The starting design was an antibody Fv modeled against an excisionase family DNA binding domain protein from Ktedonobacter racemifer DSM 44963.

Target sequence: MKRRTLTAQDEPPHPPIQLQPLLIDVDTVAVVLSMGRTKVYELIAREELPVLRFGKAVRVYLPELQAWIVRRIQSERDLIA

Starting design: VH: QVQLQESGPGLVKPSETLSVTCTVSGGSVSSSRVLDGWIRQPPGKGLEWIGSIFNGVSTNYNPSLKSRVTISVDTSKNQFSLKLSSVTAADTAVYYCARMELIYDYEEGILTFAGFPHWGQGTLVTVSS VL: DIQMTQSPSTLSASVGDSVTITCRASQSIDSKLAWYQQKPGKAPKLLIYKASTLQSGVPSRFSGSGSGTEFTLTISSLQPDDFATYYCQQYLGPLYTFGQGTKLEIK

This is the structural model for those sequences.
């Protein structure tokens, strides 16, 4: 039996006590990375920056962005060494 | 609630470095949701954003000042600071620290900024020979 | 770099009047616009964010509208406490800019 199917644009309800909504938009990514908006969109287009899509909306999971920064630093070291 | 308080030198000589410090209480300078900024106001003039630091690490600076500006954090004192090098009389201003926080936007379903709701009282720094 | 232009620079009005202040962005900032009130010797106070959302504790006679590049702050039924300088500010980021200010004076 199917009651209701969640789409990519729907977020499930979160318990109010401990849940922290952690999605940010591209403009906030630009702040976090100290980059221009155009450069952030280039990273998205190259599939280098992991994103979530909810219809036309592009969202980034903030903890994943932080982990991505760490992985990118390691990758740059490996290329230089 | 979060409170911000500036402290600064009052008077700085031309060509030297201006240094002001913002002490934060009721919150952390290194929170993953916090953008702390410096804004200045020359006497009788408008507000000018100088720069900001997000999560205690990610800095952005006003391009017109970028070559002279450093913003840093001291987590042990829960402070963030502005250094502005090679000052002239044009740098005479009230210096404000201010904070934006990522807050939840229920319409968009994201964390987003909402302007600067928290400001210090300001500290006047005069550049005079 | 996004320039913010306010008009008028100075506005004279009487208690009870309604006034409108305009802010224009040099490129689209969506709705990422804030309005601040500042009184002499005091820090700016956030009135409105997201172009039209009132900050907690701000009287409902303040309202904001607009998106993209053109924005307005309207103050209806002016009170003596409303005579101050008003600034708009874009917060699209990662760079932020203020308008040059509008001084609202008592007539």

Numbering is sequential along each chain; binder residues carry VH or VL, and unprefixed residues belong to the target. All structures and binding effects were computed, and none was tested experimentally.

CDR-H3 lay along the target's P21–D25 loop, where VH L111 made a backbone hydrogen bond with L23. VH I110 packed against L23, I24, D25 and R59, and VH E108 formed a salt bridge with R59. VH F54, VH F113 and VL P94 gathered around helical V31, while VL K32 paired with D25 and D27.

## Candidate 1

The binder with VH Y104F was predicted to fall far short of the starting design, the initial reference. The CDR-H3 tyrosine had rested against P21. Without its hydroxyl, the binder could not be placed reliably, so contacts did not explain the loss.

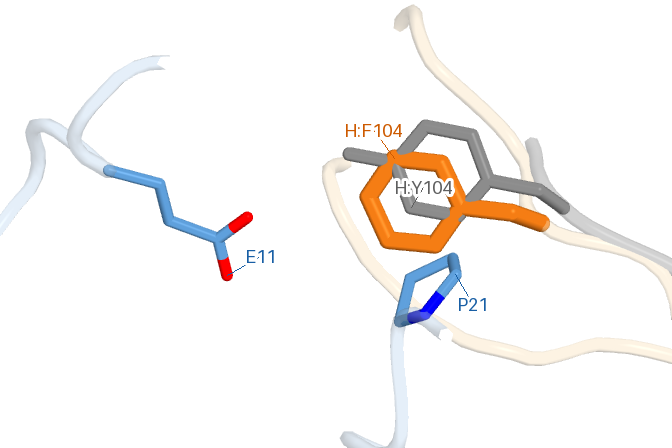
VH Y104F overlaid on the earlier pose near E11 and P21, with the old side chain gray, the new one orange and target residues blue. These views use one predicted model apiece and draw its polar contacts as dashes; only those that persist from model to model count as bonds in the text.

## Candidate 2

For VH Y104K, the computed verdict was neutral. Lysine kept the P21 contact, although VH I110 lost its packing on I24. An aromatic ring appeared dispensable here, and the reference stayed.

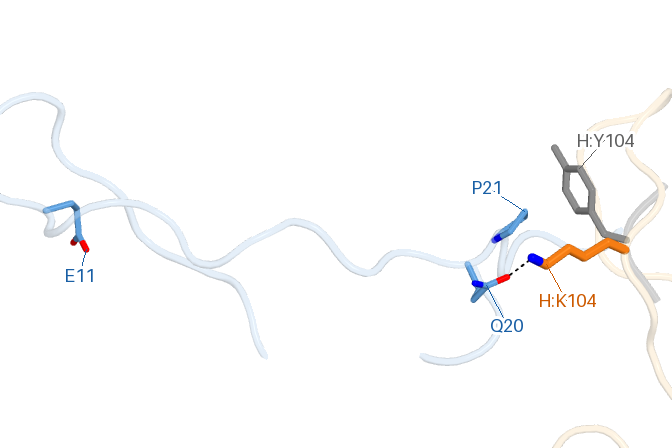
VH Y104K with E11, Q20 and P21.

## Candidate 3

VL P94A was a large predicted improvement and became the reference. Alanine still touched A30 and V31, while VL K32 gained packing on D27, VL L92 reached R37, and the VL G93 backbone hydrogen-bonded to D27. Removing the proline ring may have let CDR-L3 settle closer.

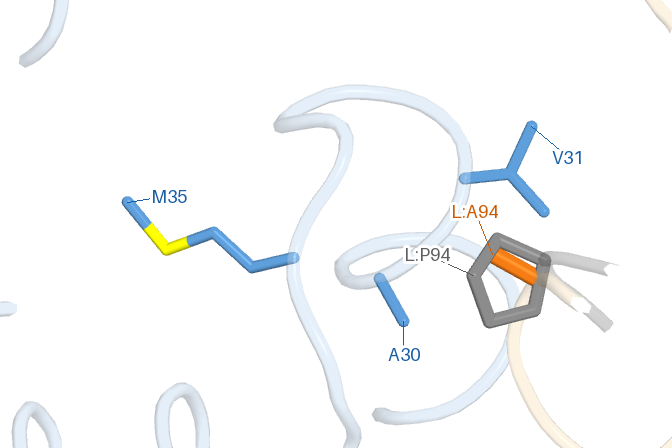
VL P94A with A30, V31 and M35.

## Candidate 4

Under VH N60G and VL D30N/A94E, predicted affinity moved sharply downward. VH N60 had bonded to the V31 backbone and touched S34, and VL A94 had met A30 and V31. Any relief of repulsion between VL D30 and D27 was apparently outweighed, but no dependable pose emerged to show how.

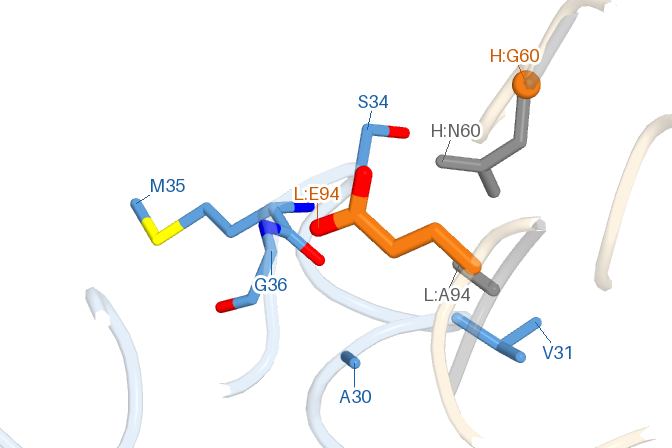
VL A94E and VH N60G overlaid on the earlier pose near A30, V31 and S34.

## Candidate 5

Checked in silico, VH Y104Q looked like a wash and was not kept. Glutamine preserved the P21 contact. Since lysine was also tolerated and phenylalanine was not, the position may need a polar tip.

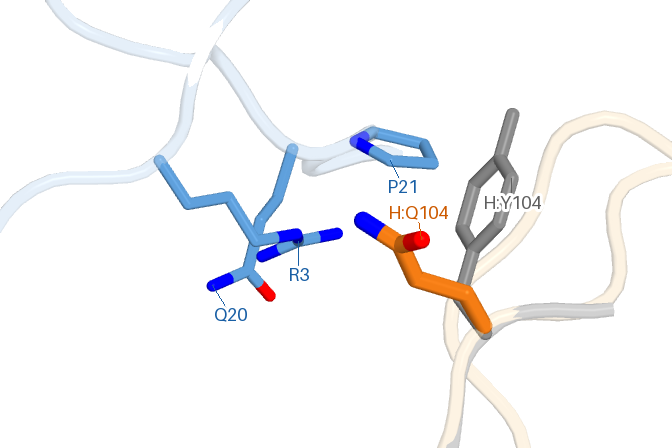
VH Y104Q with R3, Q20 and P21.

## Candidate 6

The VH L111Y replacement helped predicted binding and joined the reference. Tyrosine retained leucine's L22 packing and L23 backbone bond, added packing on Q20 and P21, and hydrogen-bonded to the I17 backbone. A longer, hydroxyl-tipped side chain seemed to suit this loop. VH R33 also gained L22, and VH Y104 traded P21 for a hydrogen bond to Q20.

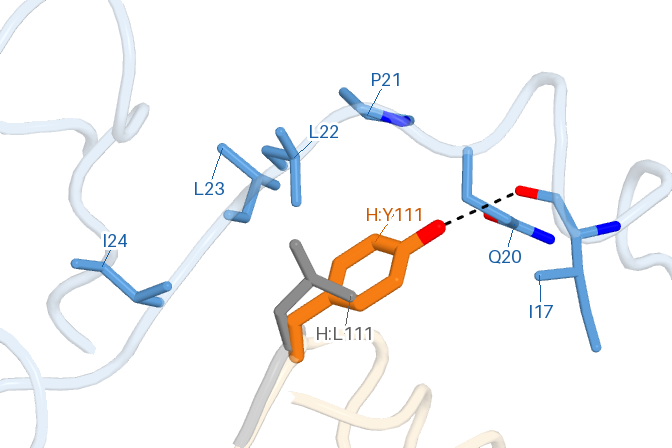
VH L111Y with I17 and Q20 through I24.

## Candidate 7

The binder with VH S32D/R33L and VL K32Q was predicted to underperform the reference badly, with no reliable placement. VH S32 had only grazed L62 and Q66, but VH R33 had packed on L22 and VL K32 had paired with D25 and D27. Losing those salt bridges was a plausible cause, though never isolated.

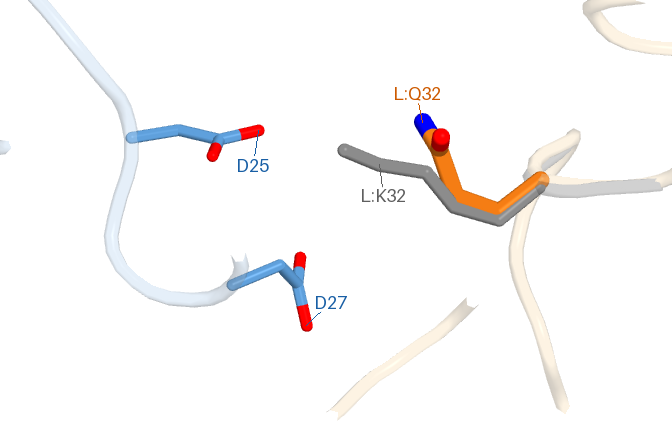
VL K32Q overlaid on the earlier pose near D25 and D27.

## Candidate 8

The modeled verdict on VH F54Y was neutral, leaving the reference unchanged. Either ring covered V31 and V32. VH L35 gained packing on V31, while VH S58 lost packing on V32, and VH N60 and VH Y104 lost hydrogen bonds.

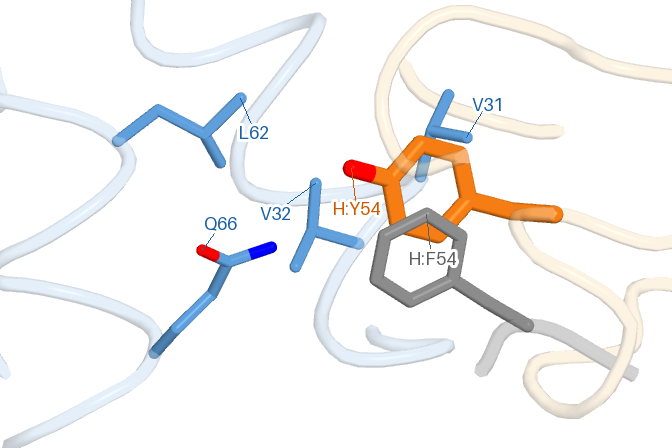
VH F54Y with V31, V32, L62 and Q66.

## Candidate 9

VH S32R/S58G with VL G93P was a severe predicted impairment and left the pose uncertain. Glycine removed the VH S58 side chain that had engaged V32, and proline would constrain the VL G93 backbone that had bonded to D27. Either could have mattered, as could the bulky new arginine.

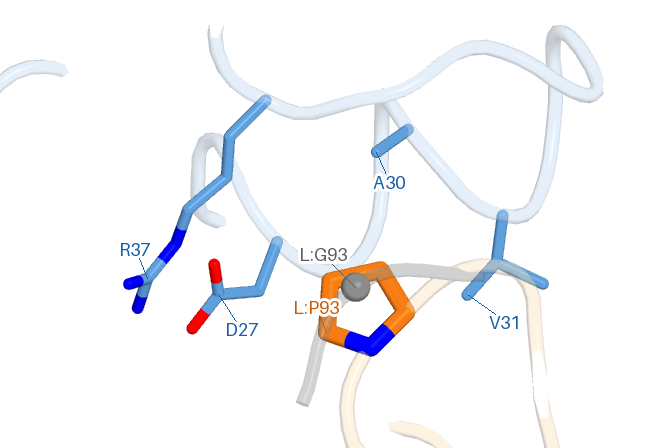
VL G93P with D27, A30, V31 and R37.

## Candidate 10

Under VH L102H, computed affinity fell steeply. Leucine had sat lightly against I24, T28 and L62. Histidine hydrogen-bonded to T28, but the pose shifted: VH R33 left L22, and VH Y111 lost packing on Q20 and L22. The polar ring apparently cost more than the new contacts returned.

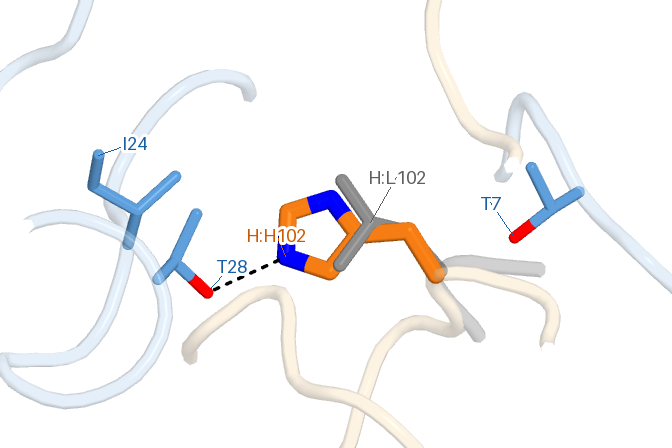
VH L102H near T7, I24 and T28, with the old binder overlaid on the new pose.

## Candidate 11

In silico, VH S58P looked like a major downgrade. Serine had packed on V32 and bonded to its backbone; proline, which cannot donate a hydrogen bond, held no consistent contact. Neighboring CDR-H2 residues lost their hold on V31, and new contacts with I69 and I73 evidently did not compensate.

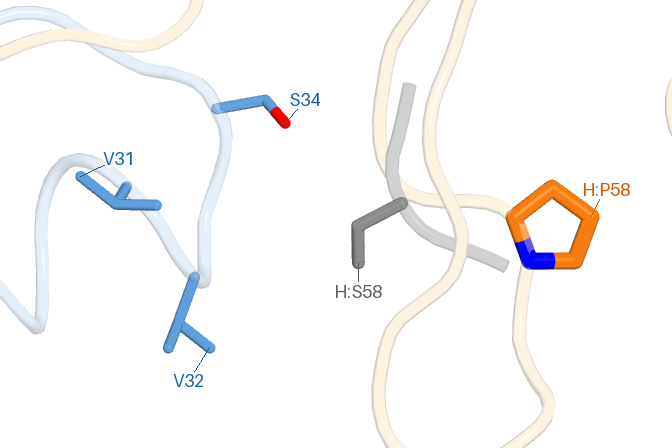
VH S58P with V31, V32 and S34.

## Candidate 12

Combining VH Y104E/Y111L with VL A94R hurt predicted binding. VH E104 touched P21 in place of Q20, and VH L111 kept only the L23 backbone bond. VL R94 extended to S34, M35 and G36, but the losses along I17–L22 probably outweighed that gain.

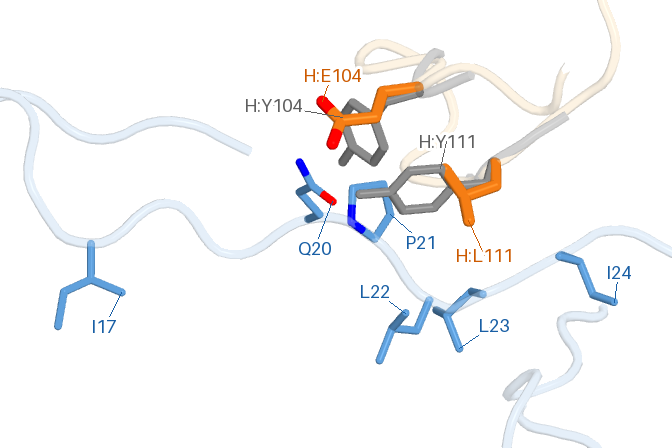
VH Y104E/Y111L with I17 and Q20 through I24.

## Candidate 13

The binder with VH T112S roughly matched the reference in prediction and was not retained. Threonine had merely brushed D25 and T28, and serine brushed only T28, suggesting that the methyl group contributed little.

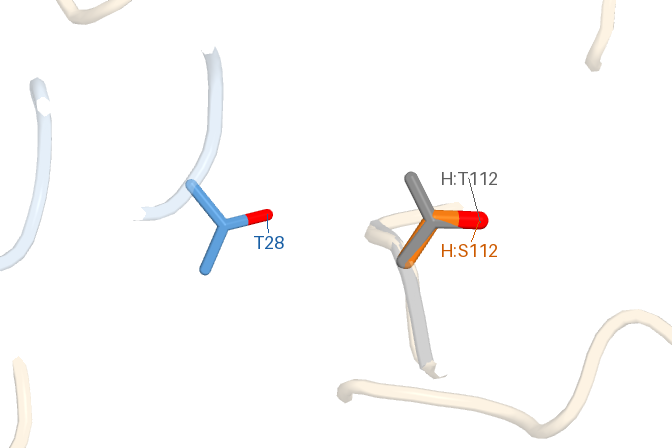
VH T112S near T28, with the old binder overlaid on the new pose.

## Candidate 14

VH I110K was computed to be strongly destabilizing for binding, and no trustworthy pose remained. Isoleucine had nestled against L23, I24, D25 and R59. Lysine probably suited neither the hydrophobic neighbors nor the positive charge of R59.

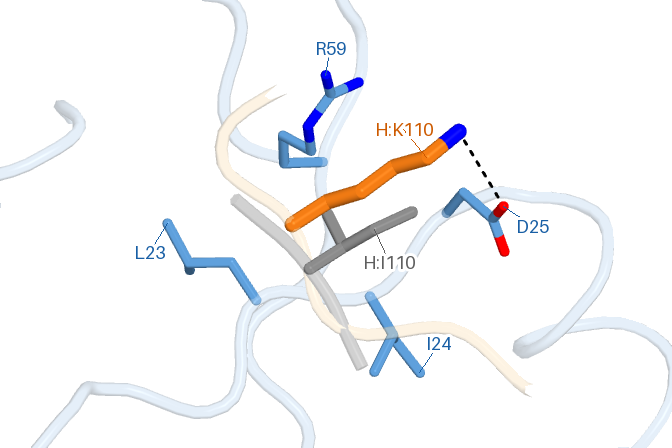
VH I110K with L23, I24, D25 and R59.

## Candidate 15

VH F54N/Y111F/F113Y was a large predicted impairment, without a credible placement. The replacements removed the ring covering V31 and V32, deleted the hydroxyl that had reached I17, and added one to the ring against T28 and V31. Their effects could not be separated.

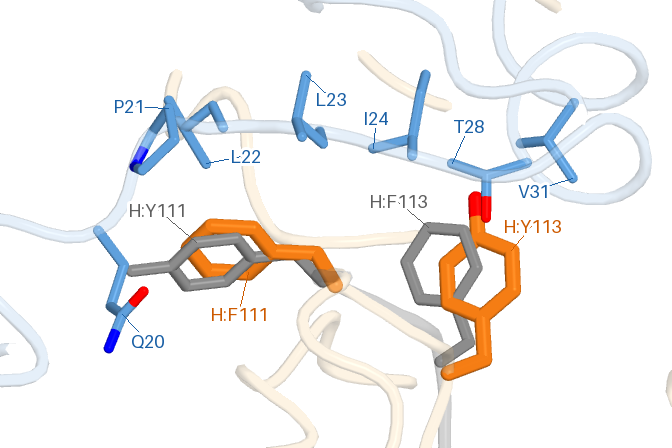
VH Y111F/F113Y overlaid on the earlier pose near Q20 through I24, T28 and V31.

## Candidate 16

Under VH L35N/F54Y and VL A94P, predicted affinity moved upward, and all three entered the reference. VH N35 stayed marginal to V31, VH Y54 still covered V31 and V32, and VL P94 added G36 to A30 and V31. The VL G93 bond to D27 disappeared, along with some packing by VH S58 and VH F113. These contacts did not explain the gain. VH F54Y alone had been neutral and alanine had earlier beaten proline, so VH L35N or the combination may have been responsible.

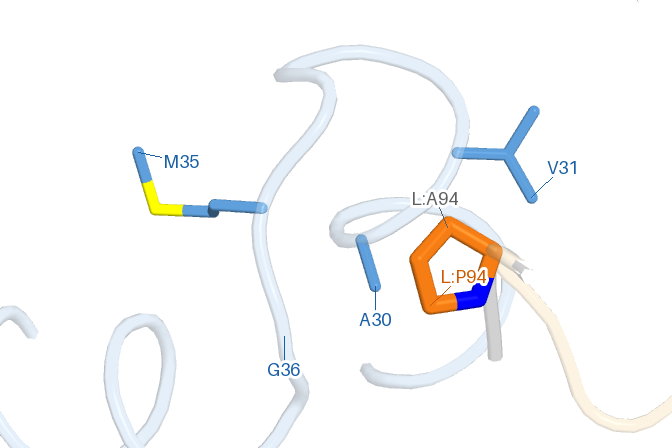
VL A94P with A30, V31, M35 and G36.

## Candidate 17

Checked computationally, VH Y106W with VL L92G/G93A looked like a downgrade. Tryptophan exchanged L6 for H14 and Q20, hydrogen-bonding to H14. VL G92 gave up leucine's packing on D27 and R37, and VL A93 made no lasting contact, so a looser CDR-L3 fit may have dominated.

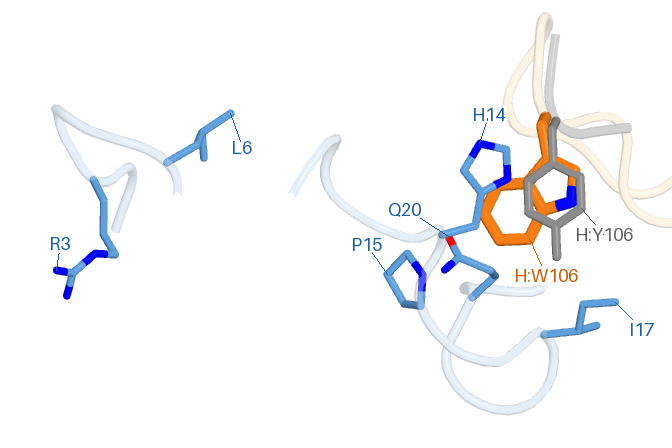
VH Y106W with L6, H14 and Q20.

## Candidate 18

The VH N55Q/Y106R/I110L change was neutral for predicted binding and was not adopted. VH Q55 gained a hydrogen bond to Q66, VH R106 lost L6, and VH L110 kept L23, D25 and R59 but not I24. VH T112 also bonded to D25 and T28, so gains and losses may have balanced.

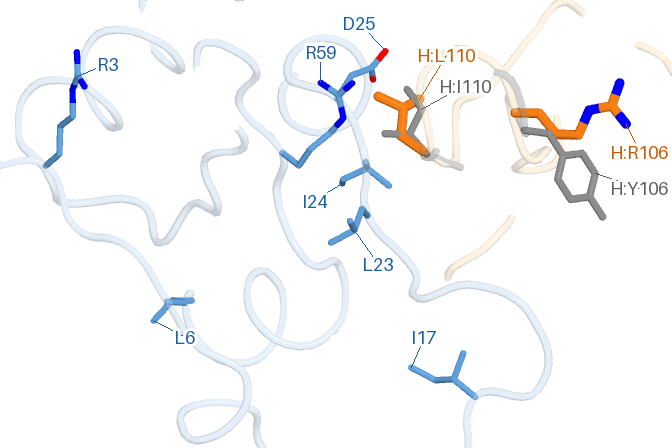
VH Y106R/I110L with L6, L23, I24, D25 and R59.

## The resulting design

Candidate 16 was the best overall and was predicted to bind far better than the start. It carried VH L35N/F54Y/L111Y, with VL back at its original sequence.

Final design: VH: QVQLQESGPGLVKPSETLSVTCTVSGGSVSSSRVNDGWIRQPPGKGLEWIGSIYNGVSTNYNPSLKSRVTISVDTSKNQFSLKLSSVTAADTAVYYCARMELIYDYEEGIYTFAGFPHWGQGTLVTVSS VL: DIQMTQSPSTLSASVGDSVTITCRASQSIDSKLAWYQQKPGKAPKLLIYKASTLQSGVPSRFSGSGSGTEFTLTISSLQPDDFATYYCQQYLGPLYTFGQGTKLEIK

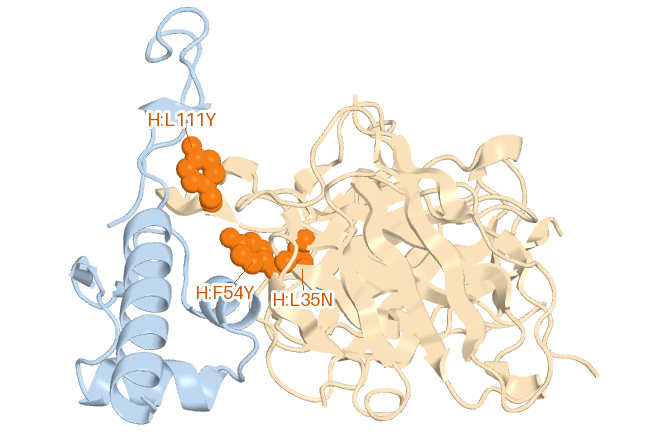
The final complex, with the target pale blue, the binder pale orange and side chains differing from the start as orange spheres.

Along the target's I17–D25 stretch, the predictions favored tyrosine at VH 111, an aliphatic side chain at VH 110 and a polar tip at VH 104, with acidic VH E108 facing R59. Around V31 and V32, they favored serine at VH 58 and accepted phenylalanine or tyrosine at VH 54, while the choice of alanine or proline at VL 94 may depend on context. Support for VH N35, VH N60, VH F113, VL L92 and positive VL K32 opposite D25 and D27 came only from combined replacements. The clearest things to avoid, by these predictions, were phenylalanine at VH 104, histidine at VH 102, proline at VH 58 and lysine at VH 110.